# Fitting a nanobody to an SRPBCC family protein

The surface this nanobody covers combines a helical stretch rich in hydrophobic side chains, neighbouring strands and loops, and several charged residues. It belongs to an SRPBCC family protein from Actinomycetes.

Target sequence: MVYKLSDSVTIDGDVSSVWKTMTDVAAWATWDPHFTSCGFDGAFEVGGGGWTVNRITPGRPSHFKIVKIEEERSFTTRSPMPFGHMLIINEYRPAGDGKVTVSRTSEIYGGFAPIFPLFAKRYRTDVQFTFAALEKEAQRRAALPEVTR

Starting nanobody: QVQLQESGGGLVQPGGSLRLSCAASGFTGRYDAPGWFRQAPGKEREFVAASDWKGPITNYADSVKGRFTISTDNAKNTVYLQMNSLNSGDTAVYYCAAYVYDRIGGISFFGNMYWGQGTQVTVSS

Nothing here is measured in a lab: structures and outcomes alike are computed predictions. Numbering runs sequentially along each chain, without an antibody scheme. Mutated residues are always the binder's, and the partners they touch are the target's.

## 1. F109L and F110Y

In CDR3, F109 touches M81, M86 and F116, and F110 touches P61 and S62. What do leucine and tyrosine do here? Predicted binding is about the same. L109 keeps those partners and adds Y123, and Y110 hydrogen-bonds to T52, but losses elsewhere in CDR3 may offset this.

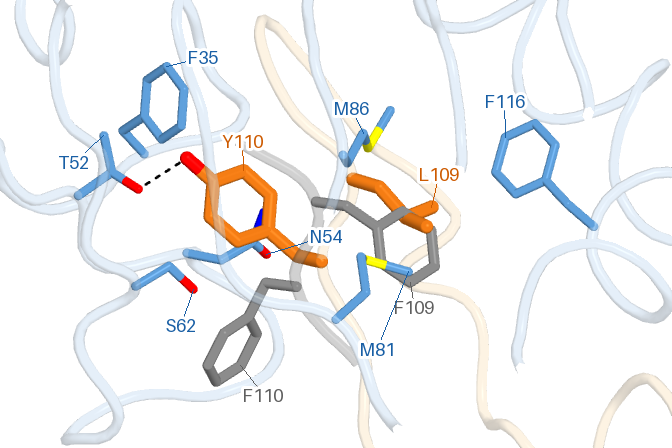
F109L and F110Y near target T52, S62 and M86, with old side chains gray, new ones orange and target residues blue. Only one of the repeated predictions is pictured each time, with dashes for its possible hydrogen bonds; the text follows the consensus of the predictions, so the two can differ.

## 2. G106S and F110S

What if serines replace G106, whose backbone bonds to R104, and F110, beside P61 and S62? The pair is expected to make little difference. S106 adds M22 and a backbone bond to target D32, while S110 hydrogen-bonds to S62, perhaps compensating for the lost ring.

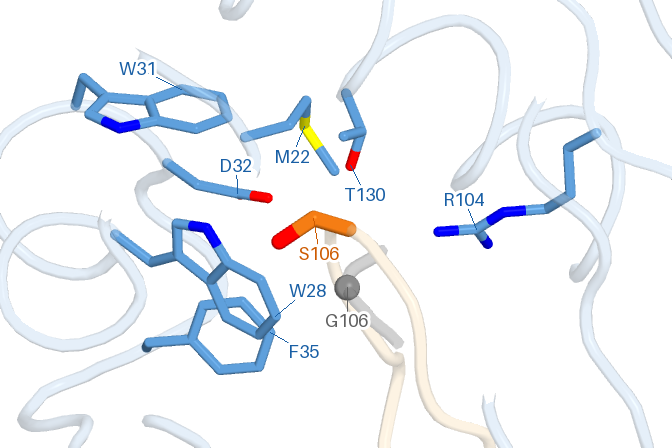
G106S beside target M22, D32 and R104.

## 3. D32T and Y101V

Binder D32, in CDR1, forms a salt bridge with R122, while Y101 lies against F119, R122 and Y123 and bonds to D126. How do threonine and valine compare? Predicted binding hardly moves. T32 has no steady partner and V101 keeps only F119, so the contacts do not explain this tolerance.

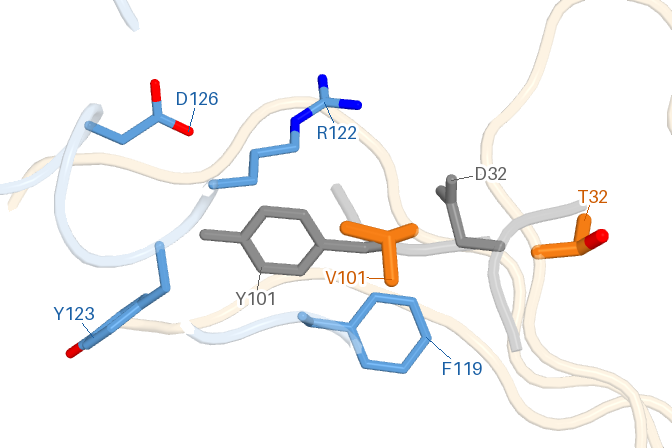
Y101V and D32T near target F119, R122 and D126.

## 4. G106V and S108P

G106 bonds to R104, and S108 to T52. What follows when both gain hydrophobic side chains? This mutant is expected to bind much like the start, which remains the running best. V106 reaches M22, W28 and W31, and P108 meets M86, I88 and Y123, but lost bonds to target T52, T77 and R60 may cancel the gain.

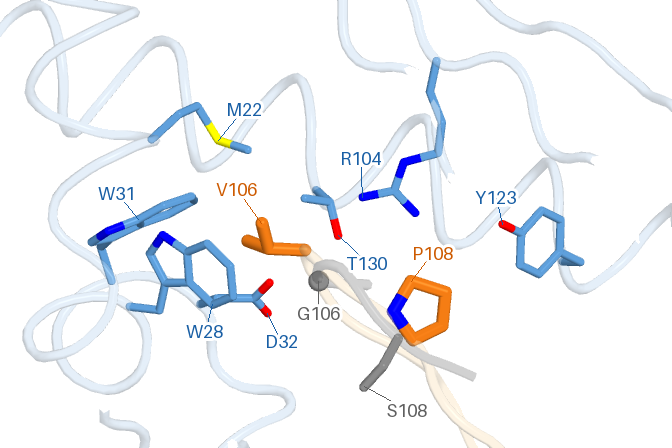
G106V and S108P among target M22, W28, W31 and Y123.

## 5. I104G and F109H

Binder I104 only grazes N54, R104, Y123 and D126, while F109 rests on M81, M86 and F116. What comes of glycine and histidine? The mutant is expected to be a stronger binder and becomes the running best. H109 trades M81 for Y123. G104 makes little contact, so any benefit from it may lie in backbone freedom.

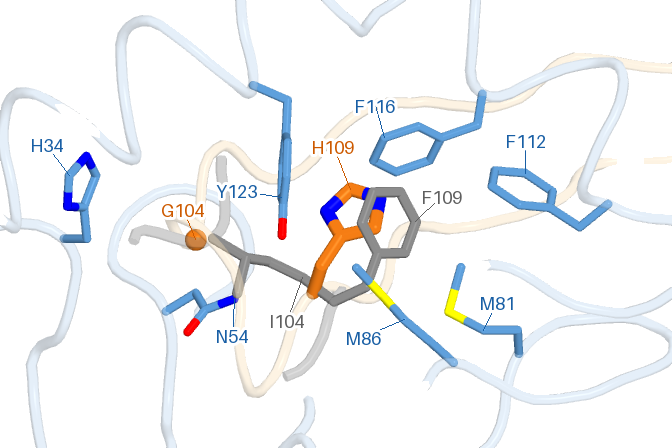
F109H and I104G near target N54, M86, F116 and Y123.

## 6. Y99L, G105S and F110D

Y99 touches F112 and F119, G105 bonds to R104, and F110 now sits on M81 and P82. What if all three change? Predicted binding is weaker. No reliable arrangement of the complex emerges, so contacts cannot tell us why.

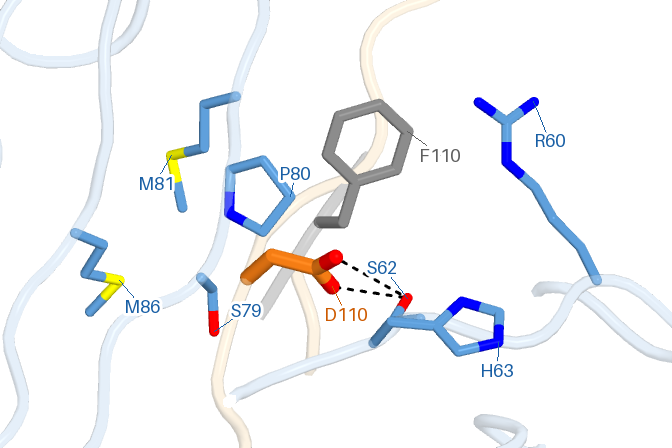
F110D near target S62, P80 and M81.

## 7. Y31T, G106V and H109S

Y31 in CDR1 skims F119 and R122, G106 lightly touches I88 and R104, and H109 contacts M86, F116 and Y123. Does replacing them matter? It is expected to neither help nor hurt. T31 and V106 find no lasting partner, while S109 bonds to S62, possibly making up for lost packing.

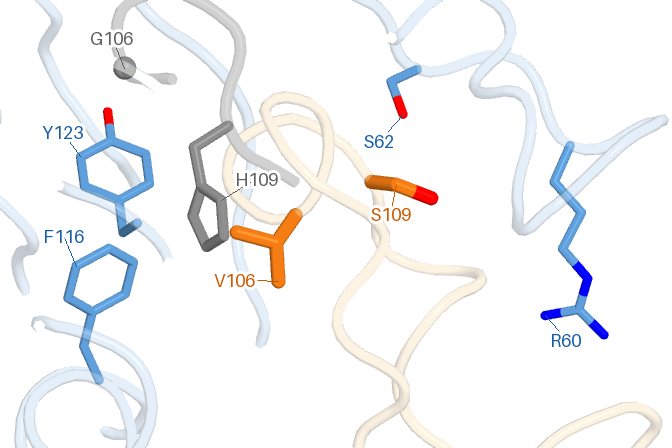
G106V and H109S near target S62, F116 and Y123, with the old binder laid onto the new pose.

## 8. Y101F, G106V and S108L

Y101 and S108 hydrogen-bond to D126 and T52 respectively, and G106 makes only light contact. How does a more hydrophobic loop fare? It is expected to be a weaker binder. The pose shifts, V106 reaches M22 and W31, and both hydrogen bonds disappear. The new packing probably fails to repay those losses.

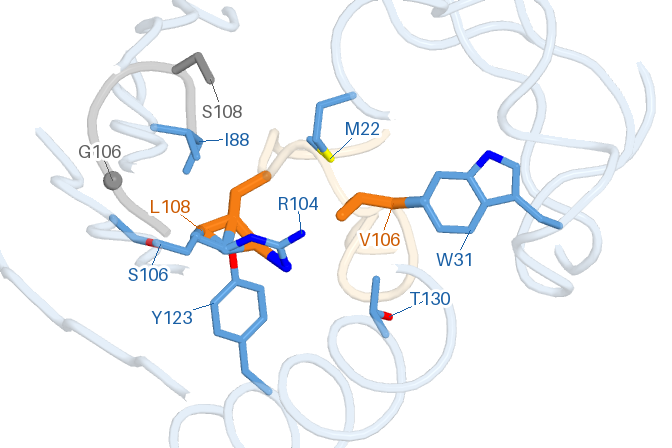
S108L and G106V near target M22, W31 and I88, with the old binder laid onto the new pose.

## 9. Y31N, D52L and S108P

Y31 brushes F119 and R122, D52 in CDR2 brushes L118, and S108 bonds to target T52. What do these mutations bring? Predicted binding is stronger, and all three carry forward. N31 contacts R122, L52 covers L118 and F119, and P108 meets M86 and I88. Leucine plausibly suits the hydrophobic helix better than aspartate, though its effect is not isolated.

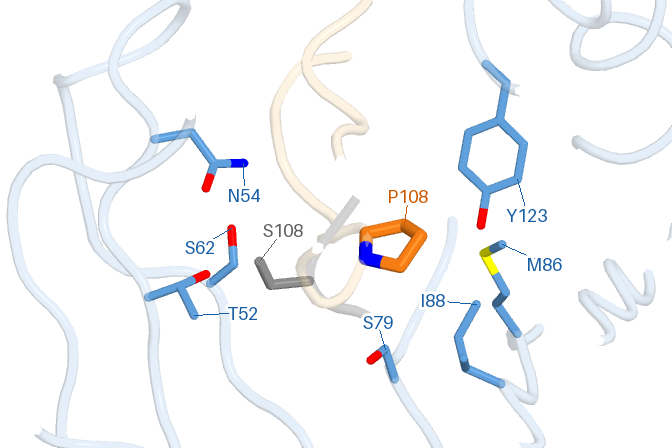
S108P near target T52, M86 and I88.

## 10. F110D and M113E

F110 lies along P80, M81 and P82, and M113 touches P82 and F112. What happens with acids at both CDR3 positions? The change is expected to help, giving a new running best. D110 forms a backbone-to-backbone bond with P80, and E113 keeps methionine's partners. The loop may sit better, since neither acid forms a salt bridge that would explain the gain.

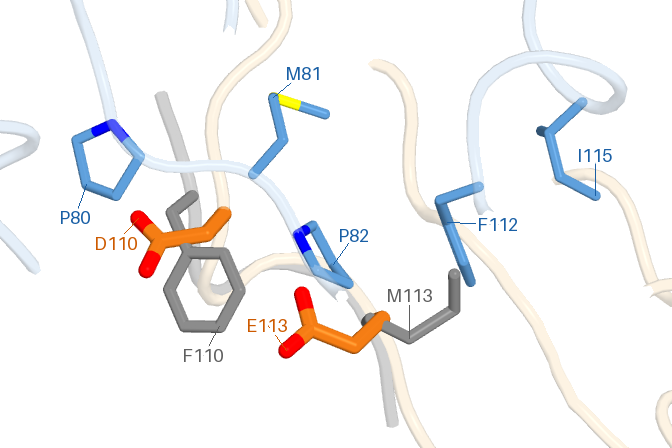
F110D and M113E beside target P80, P82 and F112.

## 11. G106V and I107L

G106 and I107 now only graze the target around I88 and R104. What do valine and leucine offer? They are expected to hurt. V106 touches F35 and bonds to R104, and L107 rests on I88, but binder D102 loses its bond to T57. Fitting the new side chains may disturb the loop.

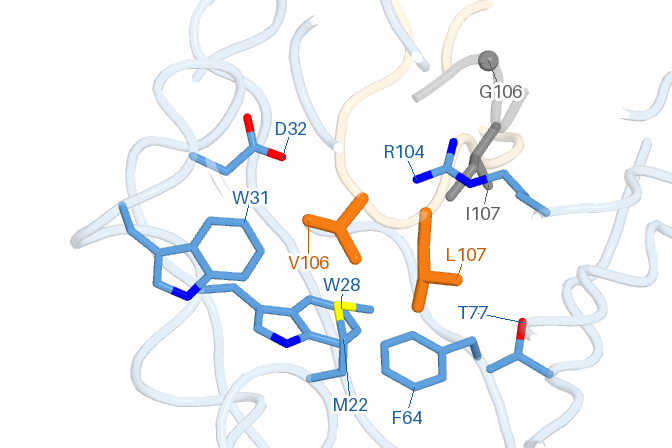
G106V and I107L near target W31, F64 and R104, with the old binder laid onto the new pose.

## 12. Y101L, G105S and G111N

Y101 spans F119, R122, Y123 and D126, while the backbones of G105 and G111 bond to R104 and R60. What if all three are replaced? Predicted binding is far weaker. L101 retains only F119, and both backbone bonds vanish, suggesting that CDR3 loses several anchors at once.

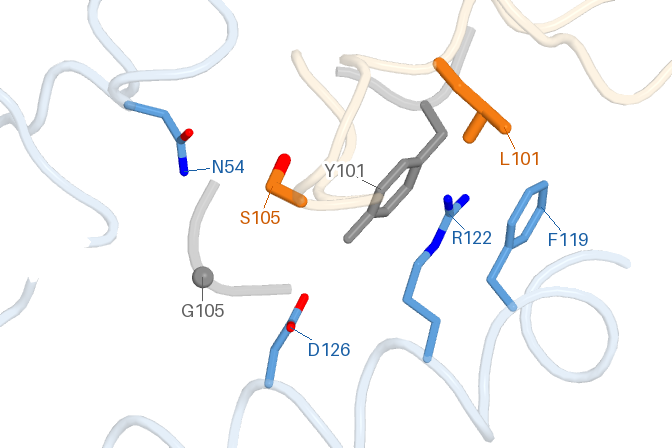
Y101L and G105S near target F119, R122 and D126, with the old binder laid onto the new pose.

## 13. A33V, A97L and H109N

A33 in CDR1 touches F119, A97 at the base of CDR3 has no steady partner, and H109 now touches S62. How do valine, leucine and asparagine fit? This mutant is expected to be a stronger binder and takes over as the running best. V33 adds L118, L97 reaches F112 and I115, and N109 stays on S62. Fuller hydrophobic packing is a likely reason, though no mutation is tested alone.

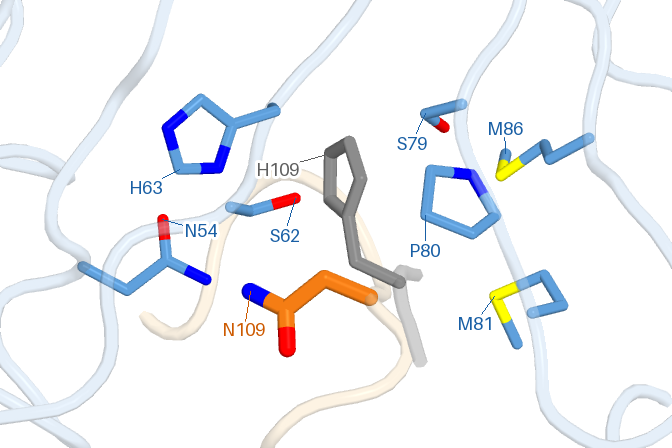
H109N near target S62, P80 and M86.

## 14. V100E and Y101R

V100 lacks a steady contact, while Y101 lies along the helix and bonds to R122 and D126. What does charging both positions do? It is expected to hurt badly. The pose shifts, E100 meets T57, and R101 sits near R122 with no bond to D126. Repulsion between the arginines may contribute.

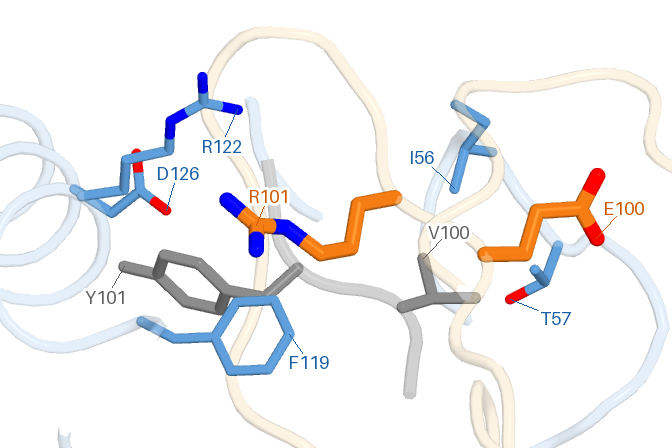
Y101R and V100E near target T57, R122 and D126, with the old binder laid onto the new pose.

## 15. Y101L and G111N

With Y101 bonded to R122 and D126, and G111 to R60, what do these mutations do when G105 stays? Predicted binding is weaker. L101 still touches F119, R122 and Y123, and N111 adds a bond to P61. However, binder positions 101 and 104 to 106 all lose their bonds to D126, which probably costs more.

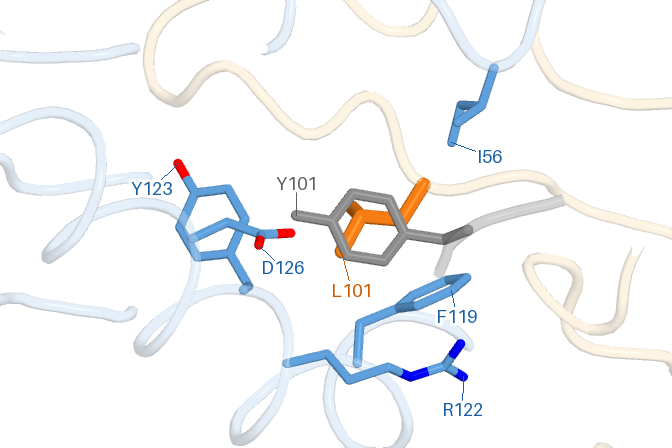
Y101L beside target F119, R122, Y123 and D126.

## 16. Y99L, G105S and G111N

Y99 covers F112, I115 and F119, G105 bonds to D126, and G111 to R60. How does this combination fare? The mutant is expected to be a far weaker binder. N111 again reaches P61, but L99 loses I115, and S105 and binder G106 lack the bonds to D126. Thinner packing and a rearranged turn may compound each other.

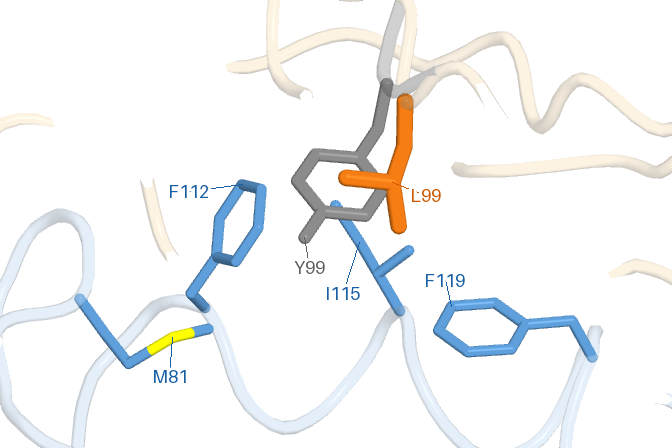
Y99L among target F112, I115 and F119.

## 17. G105S, G106V and G111N

G105 and G106 bond to D126, and G111 to R60. What if each glycine gains a side chain? Together they are expected to hurt. S105 and V106 bond to R104 instead, V106 meets M22 and W31, and N111 reaches P61. The added contacts apparently cannot replace the backbone's hold on target D126.

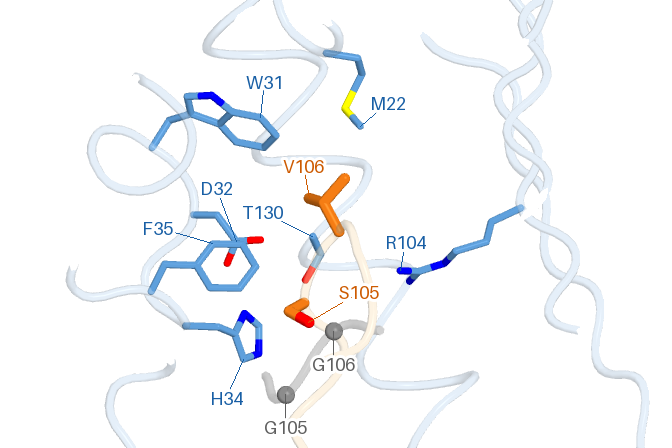
G106V and G105S near target W31, H34 and R104, with the old binder laid onto the new pose.

## What the target wants from a binder

The best design is mutant 13, with far stronger predicted binding than the start. It carries Y31N, A33V, D52L, A97L, I104G, S108P, F109N (by way of histidine), F110D and M113E.

Final sequence: QVQLQESGGGLVQPGGSLRLSCAASGFTGRNDVPGWFRQAPGKEREFVAASLWKGPITNYADSVKGRFTISTDNAKNTVYLQMNSLNSGDTAVYYCLAYVYDRGGGIPNDGNEYWGQGTQVTVSS

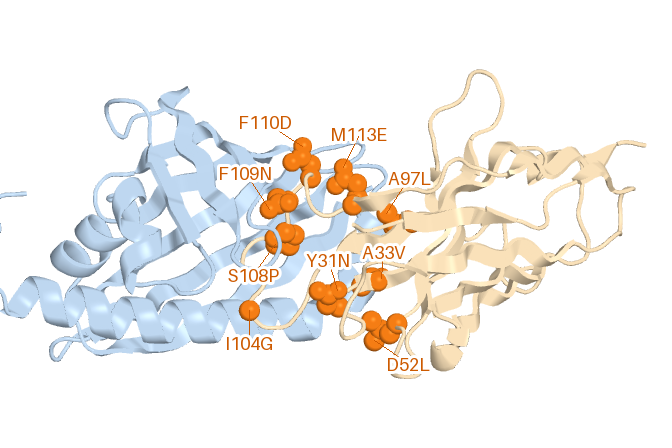
The final complex, with the target pale blue, the binder pale orange and side chains that differ from the start as orange spheres.

The predictions favor hydrophobic cover for target F112, I115, L118 and F119, supplied by binder V33, L52, L97 and aromatic Y99. Framework F37, F47 and W115 extend that cover toward target F83 and P114, and binder P108 fits against M86, F116 and Y123. Binder positions 109, 110 and 113 accept polar or acidic side chains.

Near target R122 and D126, the predictions favor binder Y101, which both packs and hydrogen-bonds, and glycines at 104 to 106, whose backbones bond to D126. Replacing Y101 or G106 is tolerated in some earlier mutants, but accompanies weaker predicted binding in later ones.

Because mutations always come in groups, individual blame remains an inference. Still, the predictions favor avoiding positive charge at binder position 101, leucine at 99 or 101, and side chains at 105, 106 and 111 in the final loop, even where they add contacts.